Designing a nanobody against a protein-tyrosine-phosphatase

The target is a protein-tyrosine-phosphatase from Nocardiaceae, or possibly one domain of it.

Target sequence: MTPIPLTSVPNLRDVGGIRTQDGAKVRSGVYYRSTDLSRLVDSDMAMLANLGIRTVYDLRTASEREAAPDVLPEGAHAVALDVLADKGIRSVPAKLLQVMTDPTIAERELGGGRAIEYFEGSYRDFVLMPSAVSSYRELFEGLASTGDTPVLVHCTTGKDRTGWATAALLLLLGVSEEDVFHDYLLTNELLLPALSGVFEAFVEAGGDRELLEPVLGVRRQYLEVSLAAVRERHGTIENYFSDGLGLDSRVQALLRERMIAD

Starting nanobody, numbered sequentially along the chain: QVQLVESGGGMVQPGGSLRLSCAASGFPFRFNDMSWVRRAPGKGPEWVSYISHDGSETIYADSVKGRFTISRDNAKNTLYLQMNSLKPEDTALYYCARVGPLFSPLDLYWGQGTQVTVSS

Backbone model:
């Protein structure tokens, strides 16, 4: 996989080049992942446009898209796939700012494992929640079809909704769990530096940096919850695709044909 | 490109008033919740006030409640803070902030700030 350092598009990478267990490689230049494109500036646009992206799969909610619309590179079109549509209305953003500027509120709301439990619940929802199932089905159907690549898959920060999409695909392609987790955890290296100002403000207000890390980064234990849900409900990743997402062995073969190079 | 430009700061005597403005561009202001945050000398950031994207909900820190009023004009892409009965403790650099609707820390964008100084 190849990181692409664009200041206005953090967490951007090509997932190609990762080895499968049978000695093949995930094809480069087909599947990219990143933050949303709402902060894309002209100085980064030429580099992003040179990737030749045809389809941008936007996994964000309608509220997120309305608040921060993508700036699309030339030749690309967007497909909105609201993974969290069934989760309902979100809490007031002022509470987030209060958490960020008051360590006592931060400890009350995020401490004692509460932040971790929230994200664990979300990762279970990615596998089981109907809006997530329909969104990931449509993503992988689109990826299998001729002429829709290269693709860019993103949510707001590219860590969670995008992280599951990518992990599930790589497992289907025969990438080892170790290498799947390696790509998943790379988000901490590629995203967290762009959030340094948030951490600095929190620490300056008297907060403990470790209290925010479960919220702003990713943890191995989060992805493990999604994998456990697949194992419990479907048994294998192949059964998750077929029985869970309705993507039979023919669609799975098309995904391998598209995504694997010798 | 997201830009937040604060203005309206200055020097004022205790008990005085100021009105701060924040001109927003580079994003759809009418869909974004907004806040004011301040930084006093030698201190970390302190949240001051919040307003929802449609203006229907406002919230204030206890230290300013009853003295400050947040408002917005979505037609002009402008956020305001009316500051009355100012005290020396209100001396700070005041920032407007865009806050995304949910766990969107990359949407936390601070302007350059406008200085408010309350002294006799």
């Amino acid at each position: 996989m190849t990181p692409i350092p664009l200041t206005s598009v953090p967490n951007l990478r090509d997932v190609g080049g990762i080895r499968t267990q049978d000695g093949a490689k995930v094809r480069s230049g087909v599947y990219y992942r990143s933050t949303d494109l709402s902060r894309l500036v002209d100085s980064d646009m030429a580099m992003l446009a040179n990737l030749g992206i045809r389809t941008v799969y936007d996994l964000r909610t309608a509220s997120e898209r309305e608040a921060a619309p993508d700036v699309l590179p030339e030749g690309a079109h967007a497909v909105a796939l609201d993974v969290l549509a069934d989760k309902g209305i979100r809490s007031v953003p002022a509470k987030l700012l209060q958490v960020m500027t008051d360590p006592t509120i931060a400890e009350r709301e995020l401490g004692g494992g509460r932040a971790i439990e929230y994200f664990e619940g979300s990762y279970r929802d990615f596998v089981l929640m109907p809006s997530a199932v329909s969104s990931y089905r449509e993503l992988f159907e689109g990826l299998a079809s001729t002429g829709d690549t290269p693709v860019l898959v993103h949510c707001t920060t590219g860590k969670d909704r995008t992280g599951w999409a990518t992990a599930a695909l790589l497992l289907l392609l025969g990438v080892s769990e170790e290498d799947v987790f390696h790509d998943y955890l790379l988000t901490n290296e590629l995203l967290l530096p762009a959030l340094s100002g948030v951490f600095e403000a929190f620490v300056e207000a008297g907060g403990d940096r470790e209290l925010l890390e479960p919220v702003l980064g990713v943890r191995r234990q989060y992805l493990e919850v999604s994998l456990a849900a697949v194992r419990e409900r479907h048994g294998t990743i192949e059964n998750y695709f077929s029985d869970g997402l309705g993507l039979d062995s023919r669609v799975q073969a098309l995904l391998r044909e598209r995504m694997i190079a010798d | 490109q997201v830009q937040l430009v604060e203005s309206g700061g200055g020097m004022v005597q205790p008990g005085g008033s100021l009105r701060l403005s924040c001109a927003a561009s580079g994003f759809p202001f009418r869909f974004n919740d907004m806040s004011w945050v301040r930084r006093a000398p030698g201190k970390g950031p302190e949240w001051v006030s919040y307003i929802s994207h449609d203006g229907s909900e406002t919230i204030y820190a206890d230290s300013v409640k009853g003295r400050f009023t947040i408002s917005r004009d979505n037609a002009k892409n402008t956020l305001y803070l009316q500051m009355n009965s100012l005290k020396p403790e209100d001396t700070a650099l005041y920032y407007c902030a865009r806050v995304g609707p949910l766990f969107s820390p990359l949407d936390l964008y601070w302007g350059q700030g406008t200085q408010v100084t309350v002294s006799s």

Every structure and binding outcome here is a prediction from a modeled complex, not a measurement.

The first mutant is E57Y/L106F. The binder's E57, in CDR2, has no stable contact, while L106, in CDR3, rests against target T35, R39, A194 and L195. When the pair is modeled, the complex is destabilized, so the starting design remains the parent. The mutant cannot be placed reliably on the target, and neither change can be blamed alone.

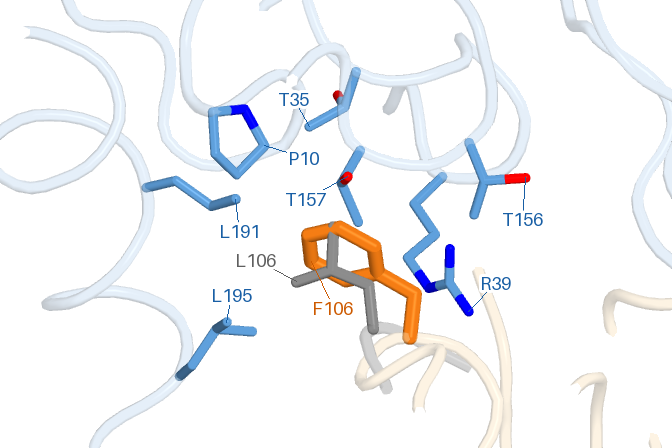
L106F, with the old side chain in gray, the new one in orange, and target residues including T35, R39 and L195 in blue. In every panel, a dashed line is a polar contact in that particular model; the description keeps to bonds found in a majority of the models.

L108W enlarges a CDR3 leucine that touches target L97. The predicted interface is worse than the parent's. The tryptophan reaches target L97 and M100, and binder S35 also meets L97, so added contacts alone are evidently not enough.

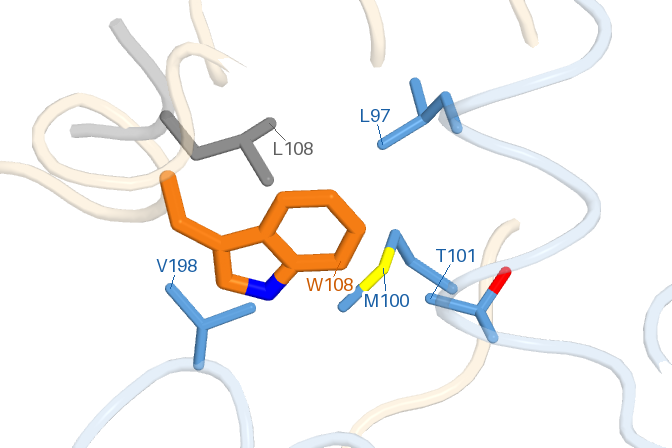
L108W beside target L97, M100, T101 and V198.

F103V trims a CDR3 ring that lies against target Y118 and V215. This mutant is expected to bind more strongly, and it becomes the parent. The valine has no lasting contact, but binder L106 now reaches target P10. Removing the ring may let the loop settle better.

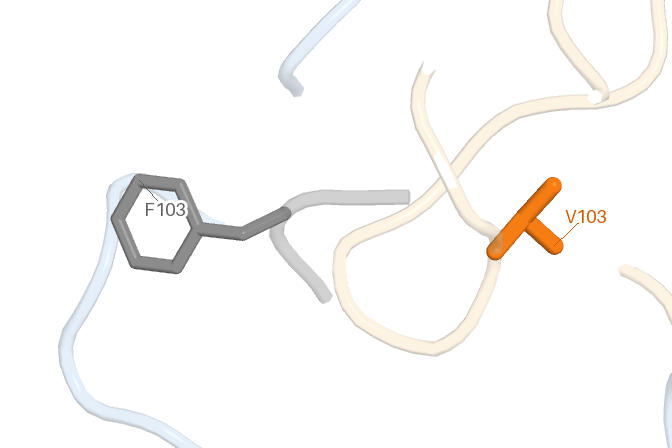
F103V, with the old binder laid onto the new pose and no target residue near enough to draw.

P28M replaces a CDR1 proline that sits on target A67 and P69. The modeled complex is greatly destabilized, and the change is dropped. No dependable pose emerges. Proline restricts the backbone, so a flexible methionine may cost the loop its shape.

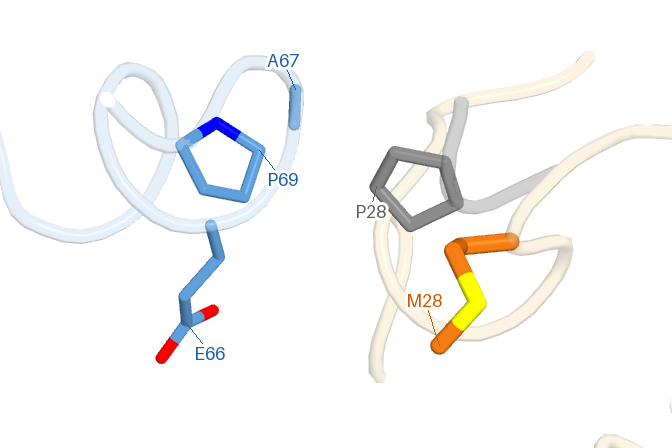
P28M near target E66, A67 and P69.

L106A shortens the leucine now nestled among target P10, T35, R39, L191, A194 and L195. The computed interface is far worse than the parent's, again without a trustworthy pose. A lone methyl group probably cannot fill this largely nonpolar site.

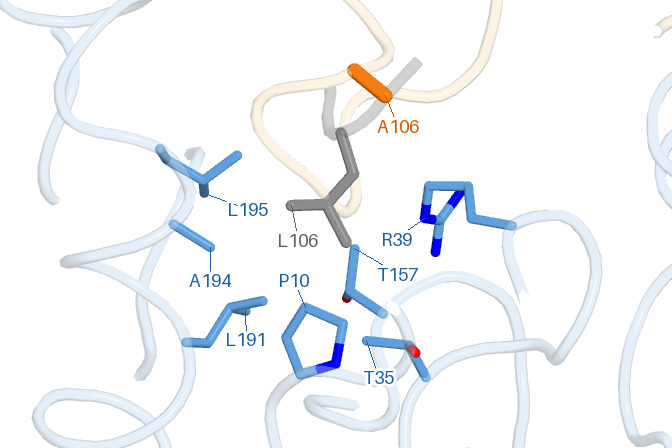
L106A laid onto the parent's pose, among target residues including P10, T35, R39, L191 and L195.

P101F puts an aromatic ring in place of a CDR3 proline that only grazes target R90 and P93. Predicted binding is on par with the parent, which is kept. The phenylalanine merely brushes target E64, apparently trading one marginal contact for another.

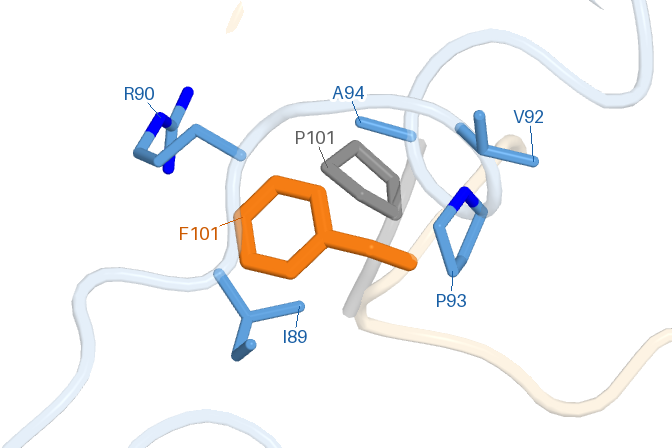
P101F with target I89, R90, V92, P93 and A94.

H53K/T58K changes two CDR2 residues with no consistent hold on the target. In the model, the complex is stabilized, and both changes are carried forward. The pose shifts and binder L106 loses target P10, yet neither lysine finds a steady partner. Positive charge might suit nearby acidic residues such as target E66, but the contacts neither explain the gain nor show which lysine matters.

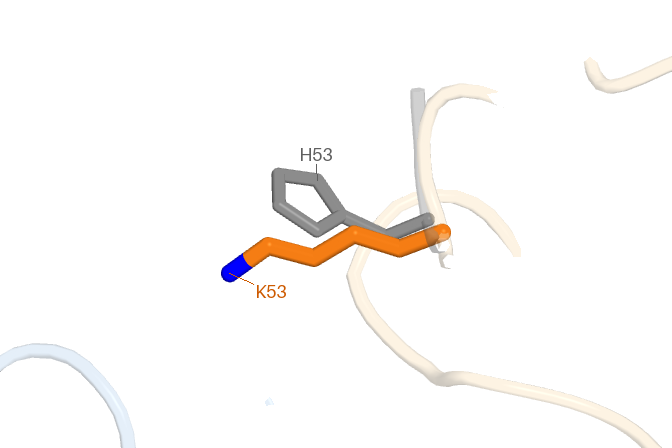
H53K, with no target residue close enough to show.

L108W is tried on this new parent, where the leucine touches target M100. The predicted interface is worse, and leucine stays. The tryptophan lies on target L97 instead. Two losses in different backgrounds suggest that its bulk fits this helix poorly.

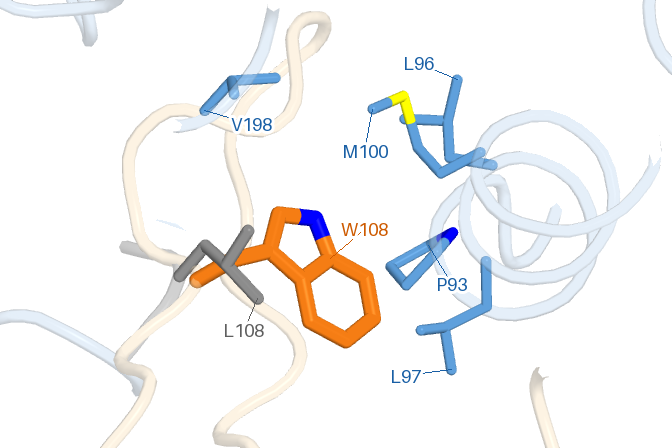
L108W with target P93, L96, L97, M100 and V198.

E57R reverses the charge of a CDR2 residue that still has no regular partner. The mutant is expected to bind more weakly than the parent. The arginine makes no steady contact either, while binder K53 gains a salt bridge to target E66 and binder P28 loses target A67. The cause is unclear, but more positive charge in CDR2 does not automatically help.

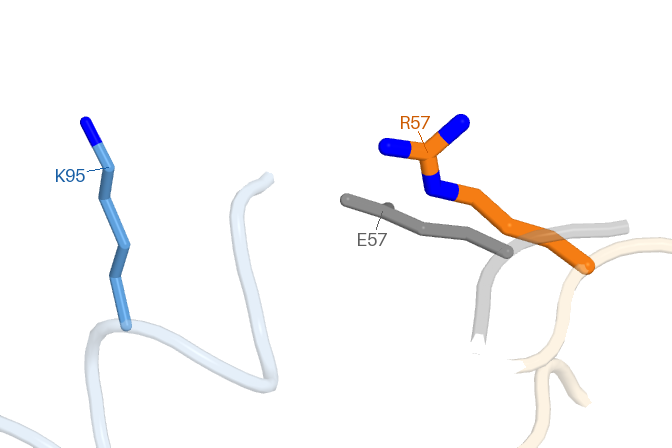
E57R near target K95.

L102D puts an acid in place of a CDR3 leucine that leans on target L96. When it is modeled, the complex is stabilized, making this the new parent. In a shifted pose, D102 meets target S63 and E64, binder P101 gains target A94, and binder L106 gains target P10 and L191. Aspartate and E64 should repel each other, so the benefit probably comes from reseating the loop.

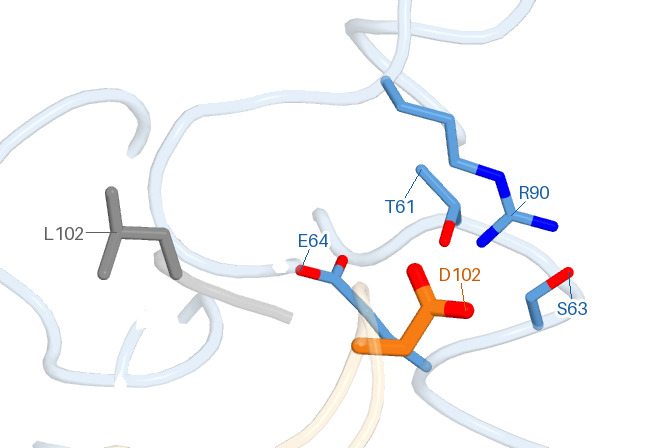
L102D with target T61, S63, E64 and R90, the old binder laid onto the new pose.

P105A removes a CDR3 ring that contacts target T157, L195 and L216. The computed interface is worse than the parent's. Alanine touches only target T156. Binder W47 and V103 gain contacts, but binder V37, P101 and D102 lose target L97, A94 and S63, respectively. The proline likely both covers the target's leucines and braces the loop.

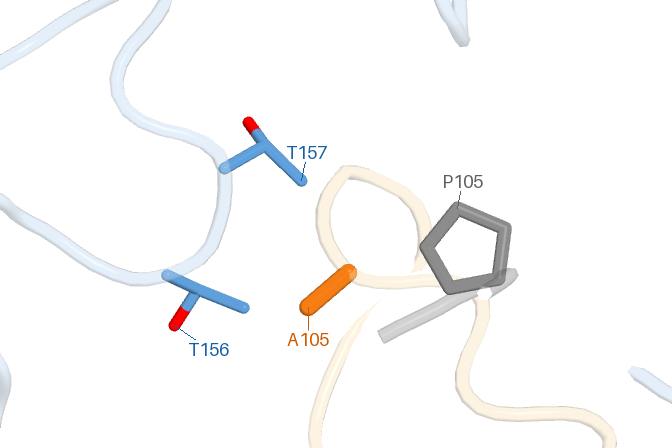
P105A beside target T156 and T157, the old binder laid onto the new pose.

P28E/Y109F changes the proline on target A67 and P69, along with a CDR3 tyrosine that has no stable contact. Binding is predicted to weaken, and neither change is kept. F109 reaches target M100, but E28 only skims target E66 and P69. Losing the proline's fit would agree with P28M, though this pair does not isolate it.

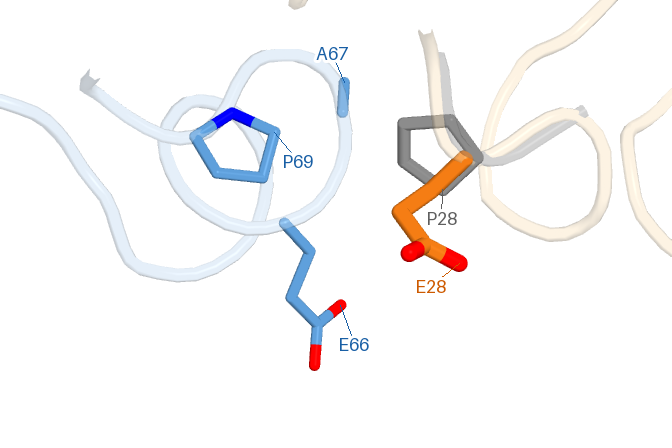
P28E near target E66, A67 and P69.

D107I replaces the CDR3 aspartate that forms a salt bridge with target R39. The modeled complex is less stable than the parent's. Isoleucine finds no lasting partner, and the pose shifts. Binder W47 gains target L97 and T101, with a backbone hydrogen bond to the latter, while binder V37, P101 and D102 lose contacts. The gains probably cannot make up for the missing charge pair.

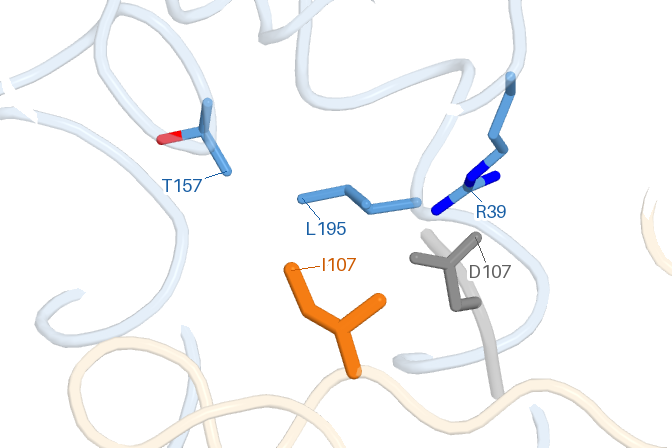
D107I with target R39, T157 and L195, the old binder laid onto the new pose.

P105F puts a larger ring where proline meets target T157, L195 and L216. The predicted interface falls short of the parent's. The pose moves, leaving phenylalanine on target T156 and T157 and binder R98 near the like-charged target R39. Both smaller and larger replacements lose the two leucines, which suggests that proline's particular shape matters.

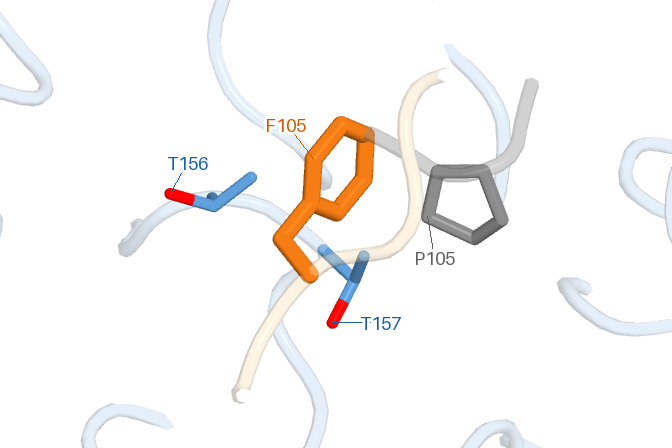
P105F beside target T156 and T157, the old binder laid onto the new pose.

A97I enlarges an alanine at the base of CDR3 that just reaches target L97. This mutant is expected to bind more weakly than the parent. Isoleucine and binder W47 now press on that leucine, but binder V37 loses it, and binder P45 and L106 lose target E204 and L191, respectively. The added bulk may nudge other parts of the interface apart.

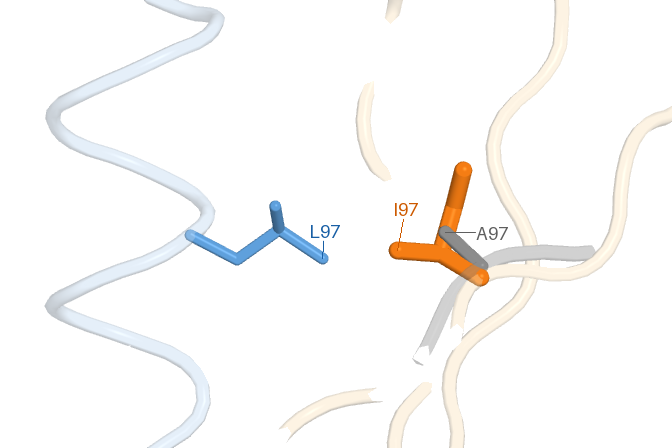
A97I next to target L97.

S104M/L108Y changes two CDR3 residues: S104 lightly touches target R39, T156 and T157, and L108 sits among target L96, M100 and V198. Modeling gives a destabilized complex, so the parent stands. Methionine settles on both threonines, but tyrosine keeps only M100, and binder L106 loses target L191. A poor aromatic fit at 108 would echo L108W, though S104M may contribute.

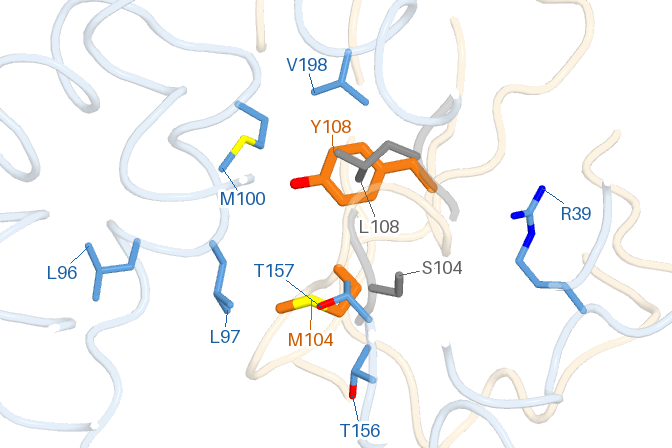
S104M/L108Y with target R39, L96, L97, M100, T156, T157 and V198.

P28L/N32A alters CDR1, where P28 rests on target A67 and P69 and N32 hydrogen-bonds to the backbone of A67. The computed interface is worse than the parent's. Leucine moves to target E66, alanine makes no steady contact, and binder F31 and P45 lose target E66 and E204, respectively. The lost proline, the lost hydrogen bond or both could be responsible.

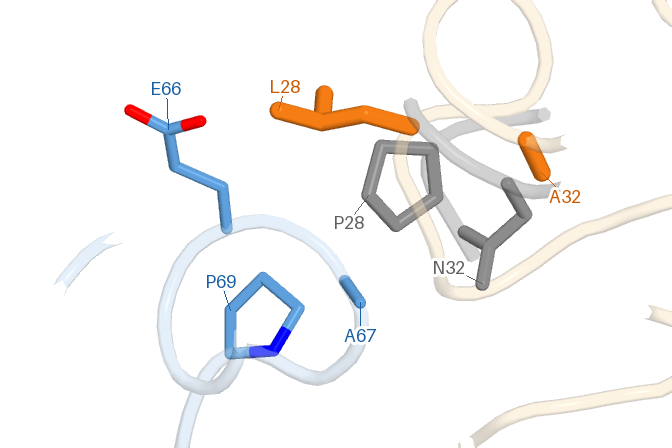
P28L/N32A near target E66, A67 and P69.

The best design carries H53K/T58K/L102D/F103V. It is predicted to be far better than the start, with moderate confidence in its modeled interface.

Final sequence: QVQLVESGGGMVQPGGSLRLSCAASGFPFRFNDMSWVRRAPGKGPEWVSYISKDGSEKIYADSVKGRFTISRDNAKNTLYLQMNSLKPEDTALYYCARVGPDVSPLDLYWGQGTQVTVSS

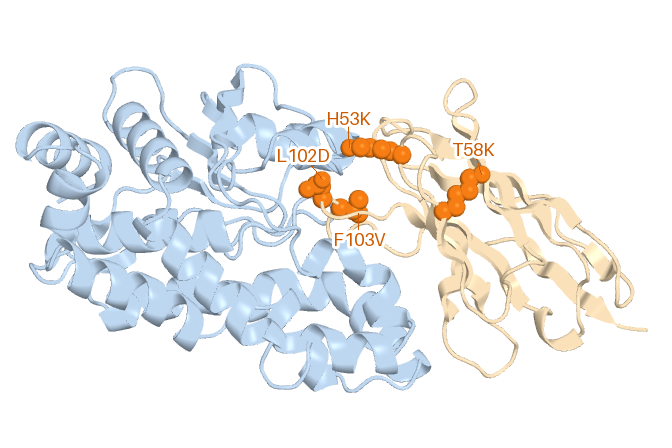
The whole final complex, with the target in pale blue, the binder in pale orange and the H53K/T58K/L102D/F103V side chains as orange spheres.

Against this target, the predictions favor a CDR3 anchored by positions 105 to 108. They prefer proline at 105 against target T157, L195 and L216, leucine at 106 in the site around target P10, T35 and L191, aspartate at 107 for target R39, and leucine at 108 among target L96, M100 and V198. In CDR1 they favor proline at 28, with F31 on target E66 and N32 bonded to the backbone of target A67, although those two are never tested alone. The unchanged framework also contributes: binder V37, P45 and W47 lie against target helices, and the binder's own R39 pairs with target E204.

The predicted gains come from replacing large hydrophobic residues with aspartate at 102 and valine at 103, and from the lysine pair at 53 and 58, perhaps all by adjusting how the binder sits. The models argue against shrinking 106, removing the charge at 107, replacing the proline at 28 or 105, and placing arginine at 57, isoleucine at 97 or a large aromatic at 108, even when new contacts appear.